# Fitting a helical minibinder to a DUF3791 protein

A tyrosine stands out in this binding site on a Clostridium DUF3791 domain-containing protein, offering a ring to pack against and a hydroxyl for hydrogen bonding. A 69-residue minibinder covers the site with two helices.

Target sequence: MTNKYSYKGQDITLDIIMKVEKIISIICEKTGETFEEVLKKFYKSNTYKALQNTESVLWAESSQYIVDELFREWESK

Starting binder: MTKEERLKLRAEVINEFRNLLKGAASFGASMAKNGDDDDDDDDEKALKREKEIYEELDDYLQELFEDED

Computed backbone of the complex, before any changes:
């Protein structure tokens, strides 16, 4: 019943897991970096923090949209 | 804990997370194809366990990468 990721009474944990899998896969393919390298950068990003906040509704965006936001964030550093 | 043991544990957790992501994505795609089994108690228990493991690994990874800072 109780879970970490819910939105309006709906459990969206699987939606988040599938999104995370796709985002990391896209980034690994585009950059050639290892899963571990991408995972670390992803976990330190503000974009992932926003994804984990279900009220942002970022989890409902396409994987490519979120990947674009991540690249924009990393390029501005 | 030794440096070698810490690096091995880190690699094992990251690999477990990778496997969990792939398994959950495949499981979710299969459930979406057939709606008549989505309320089965065995499938619900398996999915719930996958979600719980994700949440535990996610918390660990955040602490792990924070400590590297």
């Amino acid at each position: 019943m109780t879970n970490k990721y819910s939105y309006k009474g709906q459990d969206i944990t699987l939606d988040i897991i599938m999104k995370v899998e796709k985002i990391i896969s896209i980034i690994c393919e585009k950059t050639g970096e290892t899963f571990e390298e991408v995972l670390k950068k992803f976990y330190k990003s503000n974009t992932y923090k926003a994804l984990q906040n279900t009220e942002s509704v970022l989890w409902a965006e396409s994987s490519q949209y979120i990947v674009d936001e991540l690249f924009r964030e990393w390029e501005s550093k | 804990m030794t440096k070698e043991e810490r690096l091995k544990l880190r690699a094992e957790v990251i690999n477990e997370f990778r496997n969990l992501l792939k398994g959950a994505a495949s499981f979710g795609a299969s459930m979406a194809k057939n709606g008549d089994d989505d309320d089965d108690d065995d499938d619900e228990k398996a999915l719930k366990r996958e979600k719980e493991i994700y949440e535990e690994l996610d918390d660990y990874l955040q602490e792990l990468f924070e400590d590297e800072d």

That tyrosine is target Y43, initially surrounded by the binder's F17, D58, L61, Q62 and F65. From here on, target residues are marked as such, and all others belong to the binder. Each trial edits the parent, the best design so far. All structures and outcomes come from computation, and none from experiment.

## Aromatic contacts along the second helix

Which direction does predicted affinity move with R18H, D39L and F65Y? Upward. H18 still rests on target F35, Y65 keeps its neighbours, target L39, K40 and Y43, and loop position 39 makes no lasting contact. F17 newly reaches target F35, but the contacts otherwise explain little. All three edits carry forward.

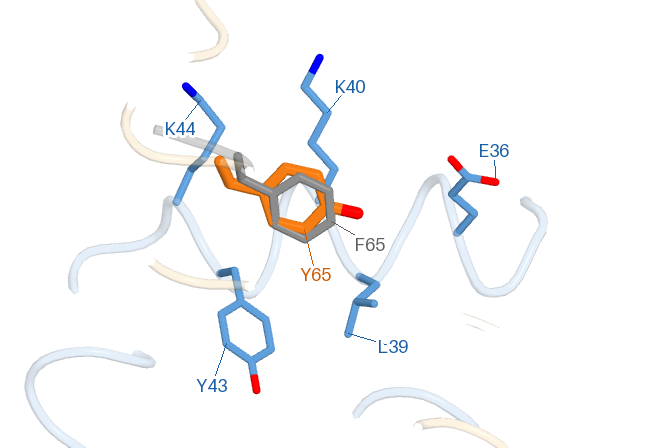
F65Y near target L39, K40 and Y43, with the old side chain gray, the new one orange and target residues blue. In every panel, a dashed line is a polar contact in that particular model; the text follows the consensus of the predictions, so the two can differ.

Does L47V with Y54F and Y65F make a stronger binder, a weaker one, or no change? A stronger one, by prediction. Without its hydroxyl, F54 gives up a hydrogen bond to target Y48 but packs against target I16 as well as target Y5 and I17. A plain ring may suit this greasy patch better, though the edit is not isolated. V47 lets go of target L14, and F65 keeps the same neighbours. This becomes the parent.

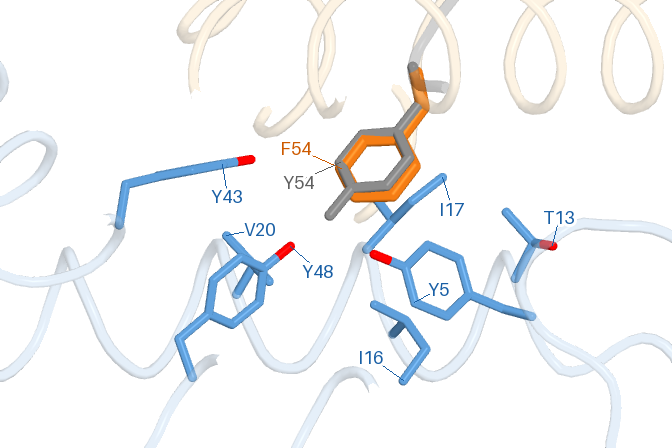
Y54F among target Y5, I16, I17 and Y48.

## The first helix and the polar rim

If L21R, A24M and Q62I were the only differences from the parent, would binding remain the same? No, it is predicted to fall sharply. R21 gains a salt bridge to target E21 but abandons target V20 and F35, perhaps a poor trade for hydrophobic packing. M24 spreads onto target L14 and M18, while I62 cannot keep glutamine's hydrogen bond to the backbone of target Y43.

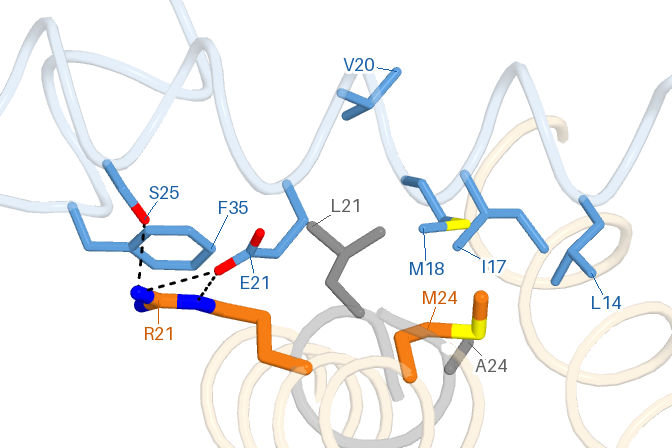
L21R and A24M facing target I17, V20, E21 and F35.

Would you say R10D, F65E and D69A push affinity up or down? Far down in the prediction, which finds no reliable binding arrangement. In the parent, R10 and D69 form salt bridges with target E36 and K44, and F65 covers target L39, K40 and Y43. Placing acids beside a glutamate and on a hydrophobic surface is plausibly costly.

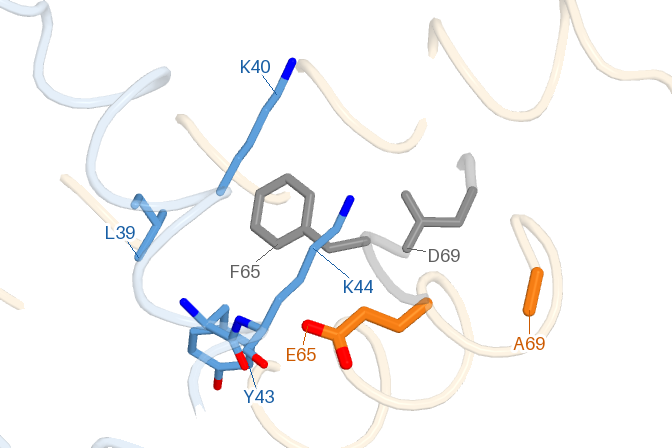
F65E and D69A with target L39, K40, Y43 and K44.

What is the expected outcome of F17L, K51N and E55V? Probably improved binding. L17 keeps target L39 but leaves target Y43. N51 keeps target T13 without the salt bridge to target D11, and V55 leans on target K4 without the former backbone hydrogen bond. L20 now meets target I17, but these mostly lost contacts do not explain the gain. The three edits join the parent.

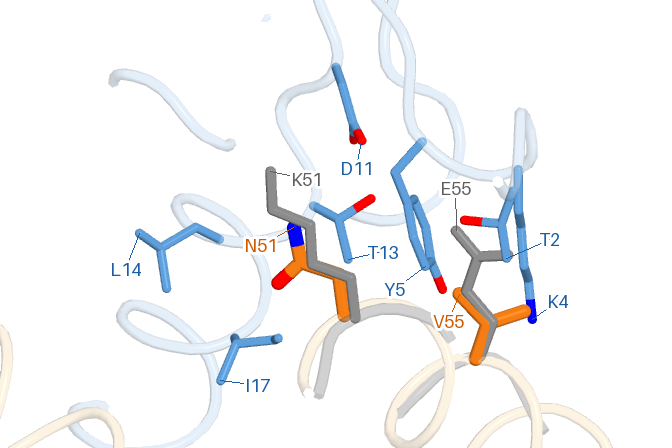
E55V and K51N beside target K4, D11 and T13.

## Around the target's Y43

Might the G28V, E50F and F65Y variant bind more poorly? Yes, poorer binding is expected. V28 settles against target M18 and F50 only grazes target I17. Y65 loses target L39 and packs against target K44, while R10 loses its salt bridge to target E36. Either loss could contribute.

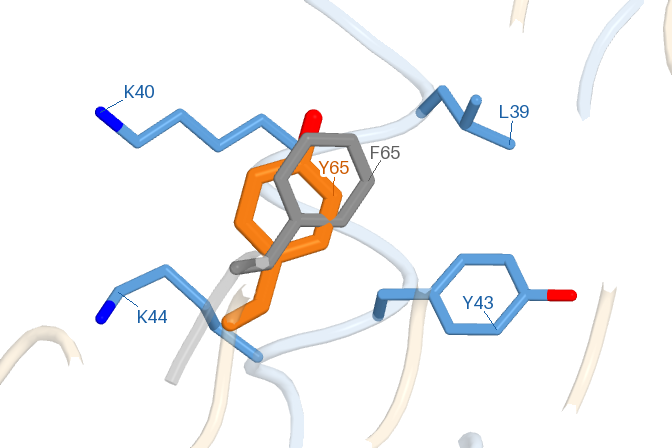
F65Y beside target L39, K40, Y43 and K44.

Which way does computed affinity move with Q62I, F65Y and D67M? Steeply downward. I62 touches target Y43 but forfeits hydrogen bonds to that residue's backbone and to target Q52, suggesting that this spot needs a polar group. Y65 again leaves target L39, and position 67 stays out of contact.

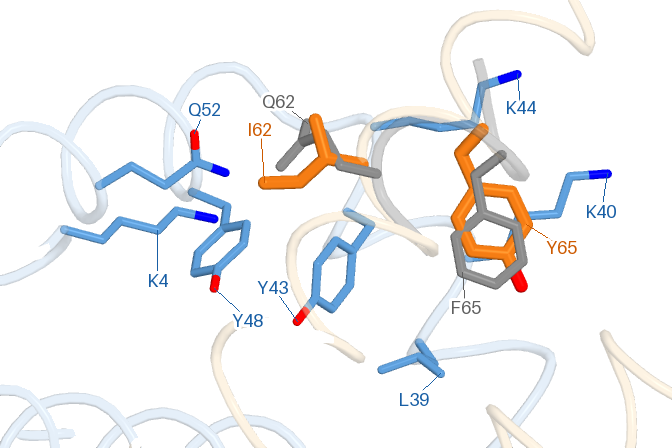
F65Y and Q62I around target L39, Y43 and Q52.

Where would you sort A24F, Q62M and D69R: stronger, weaker or unchanged? Much weaker, by prediction. F24 covers target L14, I17 and M18, where alanine hardly reached. However, M62 replaces glutamine's hydrogen bonds with packing, and the terminal R69 brings positive charge near target K49. Added hydrophobic contact apparently cannot compensate.

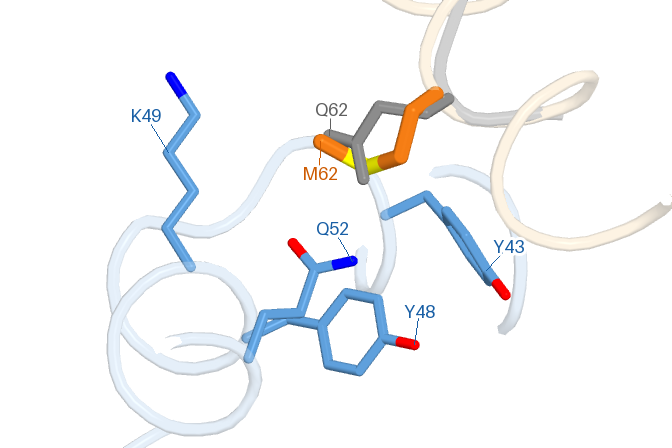
Q62M near target Y43, Y48 and Q52.

Would binding stay the same with only R10Q, F27I and D58F? No, it should drop greatly, and the modelled binder has no dependable placement. The parent's D58 pairs with target K4 and hydrogen-bonds to target Y5, Y43 and Y48, a network phenylalanine cannot sustain. That is a likely cause, although R10's bridge to target E36 and F27's contact with target L14 are also at stake.

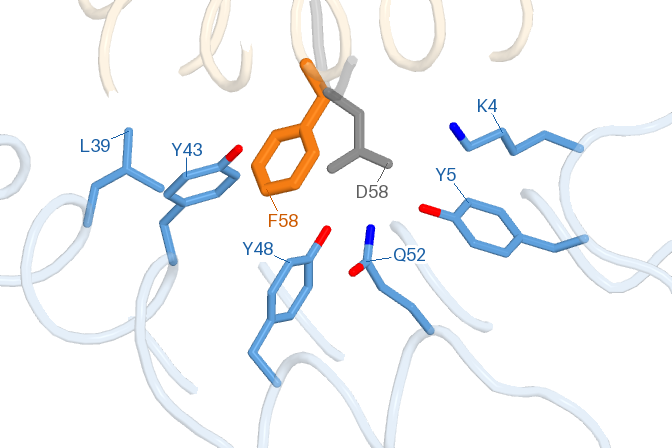
D58F amid target K4, Y5, Y43 and Y48.

## The hydrophobic face from target I17 to F35

Do I14S, L21F and E68I push predicted affinity up or down? Down. The small, polar S14 retains target E36 but loses target F35 and L39, and I68 gives up the salt bridge to target K40. F21 adds target I17 to leucine's contacts, seemingly too little in return.

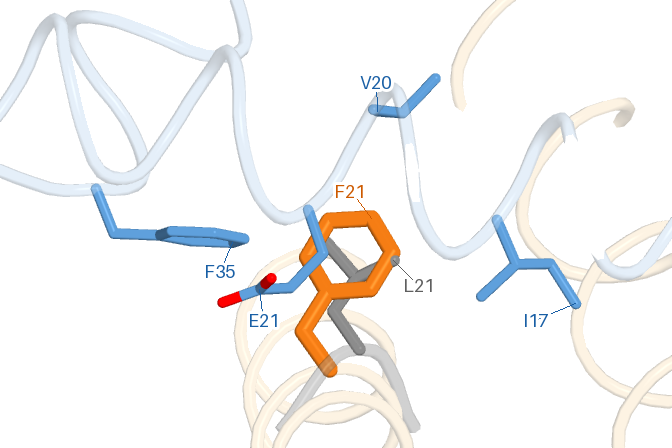
L21F against target I17, V20, E21 and F35.

What should we expect from E50R, F54I and L61Y? Probably greatly diminished binding, with no trustworthy model of the complex. Position 50 has no steady partner in the parent, but F54 lies on target Y5, I16 and I17, and L61 on target Y43. Removing one ring and inserting another may spoil that fit.

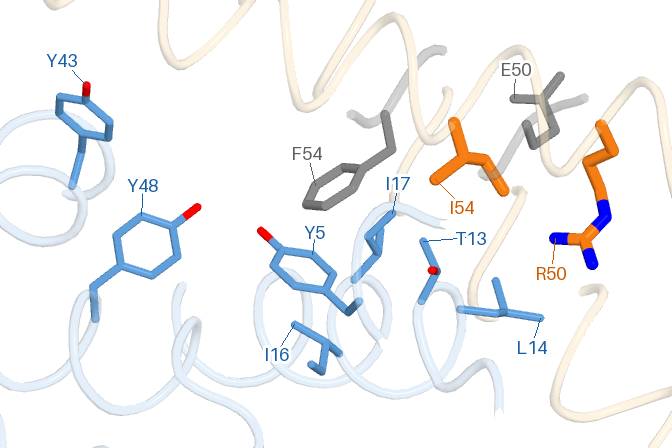
F54I and E50R with target Y5, I16 and I17.

Might H18R, F54Y and Q62E weaken binding? Yes, far poorer binding is expected, and the binder's position becomes uncertain. In the parent, H18 rests on target F35. The other edits return a hydroxyl to the patch around target I16 and remove the amide that donates a hydrogen bond to the target's Y43 backbone. Their effects cannot be separated.

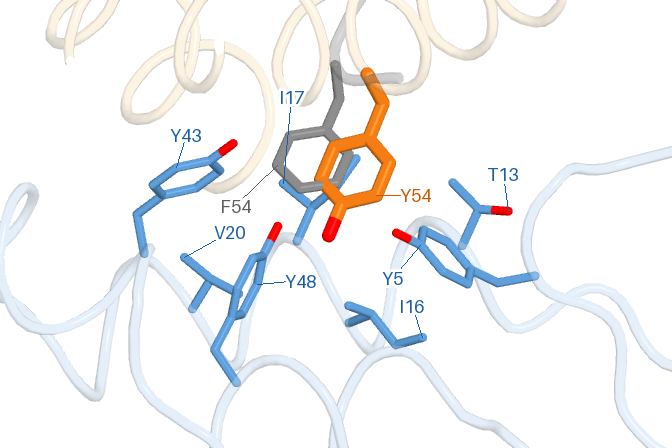
F54Y near target Y5, I16, I17 and Y48.

Where does predicted affinity go with H18R, N51K and F54Y? Far downward. R18 keeps target F35, K51 regains the salt bridge to target D11, and Y54 regains the hydrogen bond to target Y48. The contacts look richer and do not explain the loss. One possibility is that these polar groups pay more to shed water than their new bonds return.

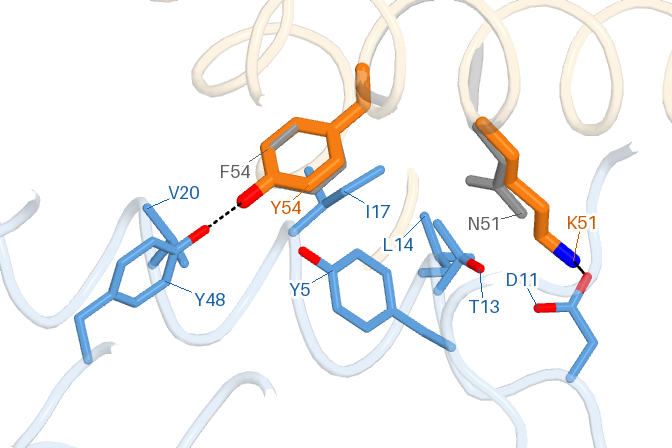
F54Y and N51K beside target D11, T13, I17 and Y48.

Is the L20M, A24L and D69N variant stronger, weaker or unchanged? Much weaker, as computed. M20 releases target I17 while L24 takes it up, and N69 merely brushes target K44, much as aspartate did. Such modest shifts hardly account for the size of the drop, though every variant enlarging A24 has fared badly.

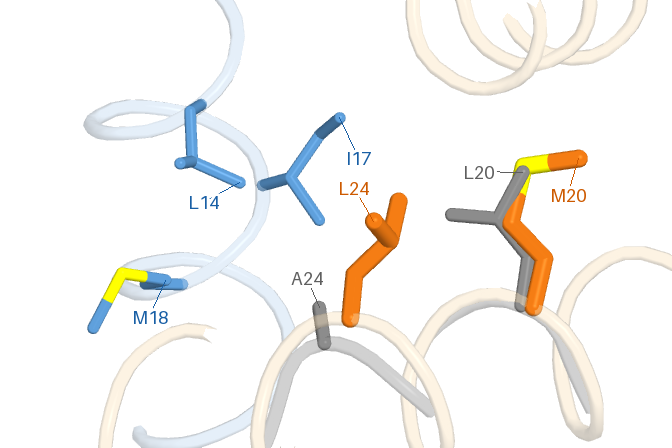
A24L and L20M near target L14, I17 and M18.

If only I14L, F54Y and F65L changed, would binding hold steady? No, a large decrease is predicted, with no convincing docked structure. The parent's I14 and F65 both press on target L39, and F54 on target I16 and I17. Leucine preserves hydrophobicity but alters shape, which may matter alongside the added hydroxyl at 54.

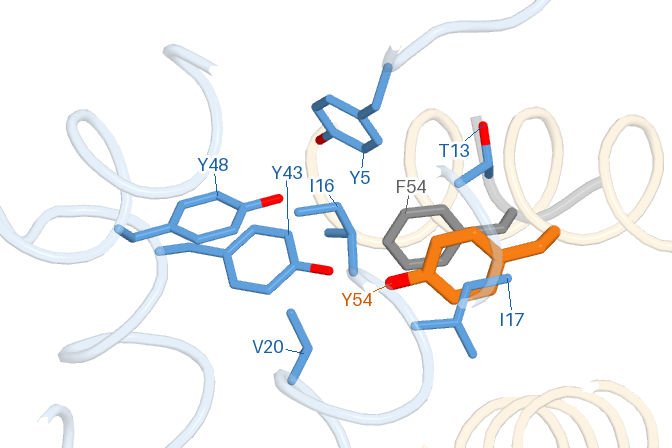
F54Y with target Y5, I16, I17 and Y48.

## The flanks of the site

Do you think S30R, A32K and F65Y raise or lower affinity? They lower it greatly in the prediction. First-helix positions 30 and 32 have no stable target contact before or after, while Y65 again slips off target L39. Tyrosine is a suspect, but it appeared in the improved first trial, where it kept that contact, and the new charges could act indirectly.

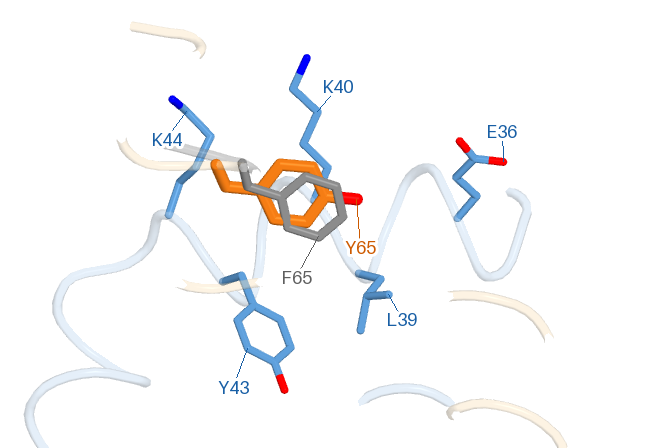
F65Y alongside target L39, K40, Y43 and K44.

What outcome is expected for L20V, F27V and V55Q? Probably much diminished binding. The shorter V20 and V27 no longer reach target I17 and L14, respectively. Q55 adds hydrogen bonds to target N3, T13 and the K4 backbone, yet these apparently fail to replace the first helix's hydrophobic contacts.

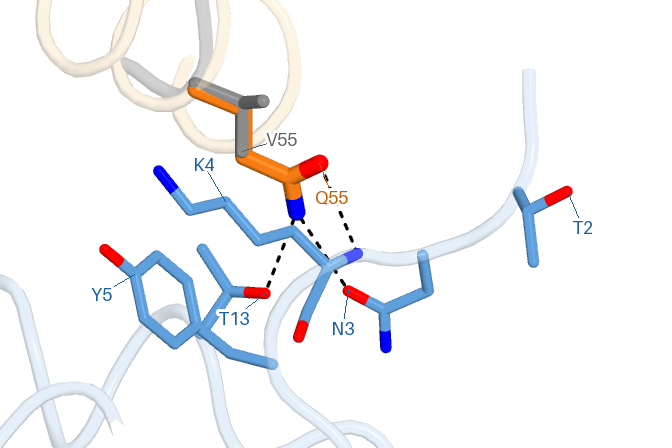
V55Q among target N3, K4, Y5 and T13.

Could I14L, F27V and N51F make a poorer binder? Yes, a far poorer one is predicted. L14 loses isoleucine's hold on target F35 and L39, and V27 again loses target L14. F51 extends beyond target T13 to target D11, L14 and I17, so where packing occurs seems to matter more than its extent.

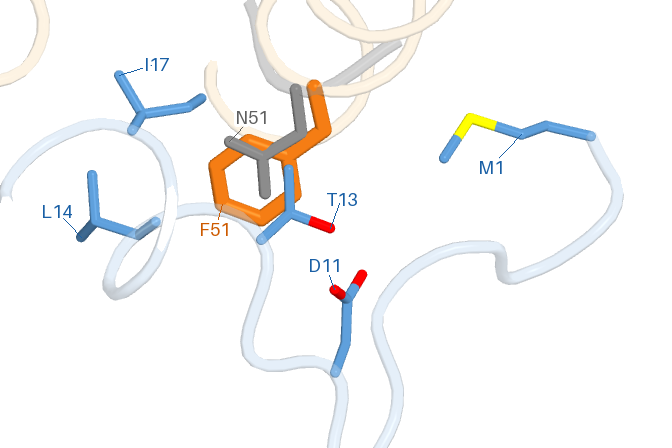
N51F next to target D11, T13, L14 and I17.

Which direction does modelled affinity take with L21Q, F54Y and D58E? Sharply downward, and no binding geometry emerges with confidence. Q21 puts an amide where leucine met target V20 and F35, and Y54 restores the hydroxyl. E58 keeps its charge, but its extra length may misalign the network with target K4, Y5, Y43 and Y48.

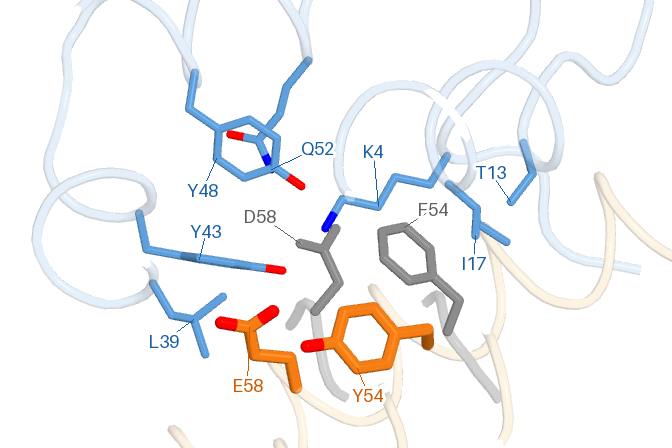
F54Y and D58E laid onto the parent's pose, near target K4, I17, Y43 and Y48.

## The whole interface

The best design is the parent made in the fifth trial. It carries F17L, R18H, D39L, L47V, K51N, Y54F and E55V, and is predicted to bind far better than the start, with a confidently modelled interface.

Final binder: MTKEERLKLRAEVINELHNLLKGAASFGASMAKNGDDDLDDDDEKAVKRENEIFVELDDYLQELFEDED

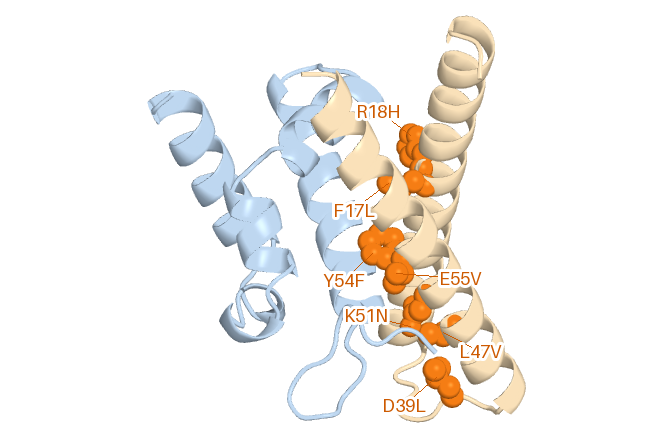
The final complex, with the target pale blue, the binder pale orange and side chains that differ from the start as orange spheres.

Because edits come in groups, each position's preference is an inference. On the first helix, the predictions favor a hydrophobic stripe: I14, L17 and L21 over the surface formed by target V20, F35 and L39, L20 on target I17, and F27 on target L14, with a small alanine at 24. On the second, they favor phenylalanine at 54, against target Y5, I16 and I17, and at 65, against target L39, K40 and Y43.

The favored polar anchors are aspartate at 58, joining target K4 and the tyrosine cluster, and glutamine at 62, bonding to target Q52 and the target's Y43 backbone. R10, D59 and E68 complement target E36, K4 and K40, respectively. The predictions argue against hydrophobic replacements at 58 or 62, smaller or polar side chains in the stripe, and a hydroxyl at 54. They favor preserving this fit over trading it for extra contacts at the edges.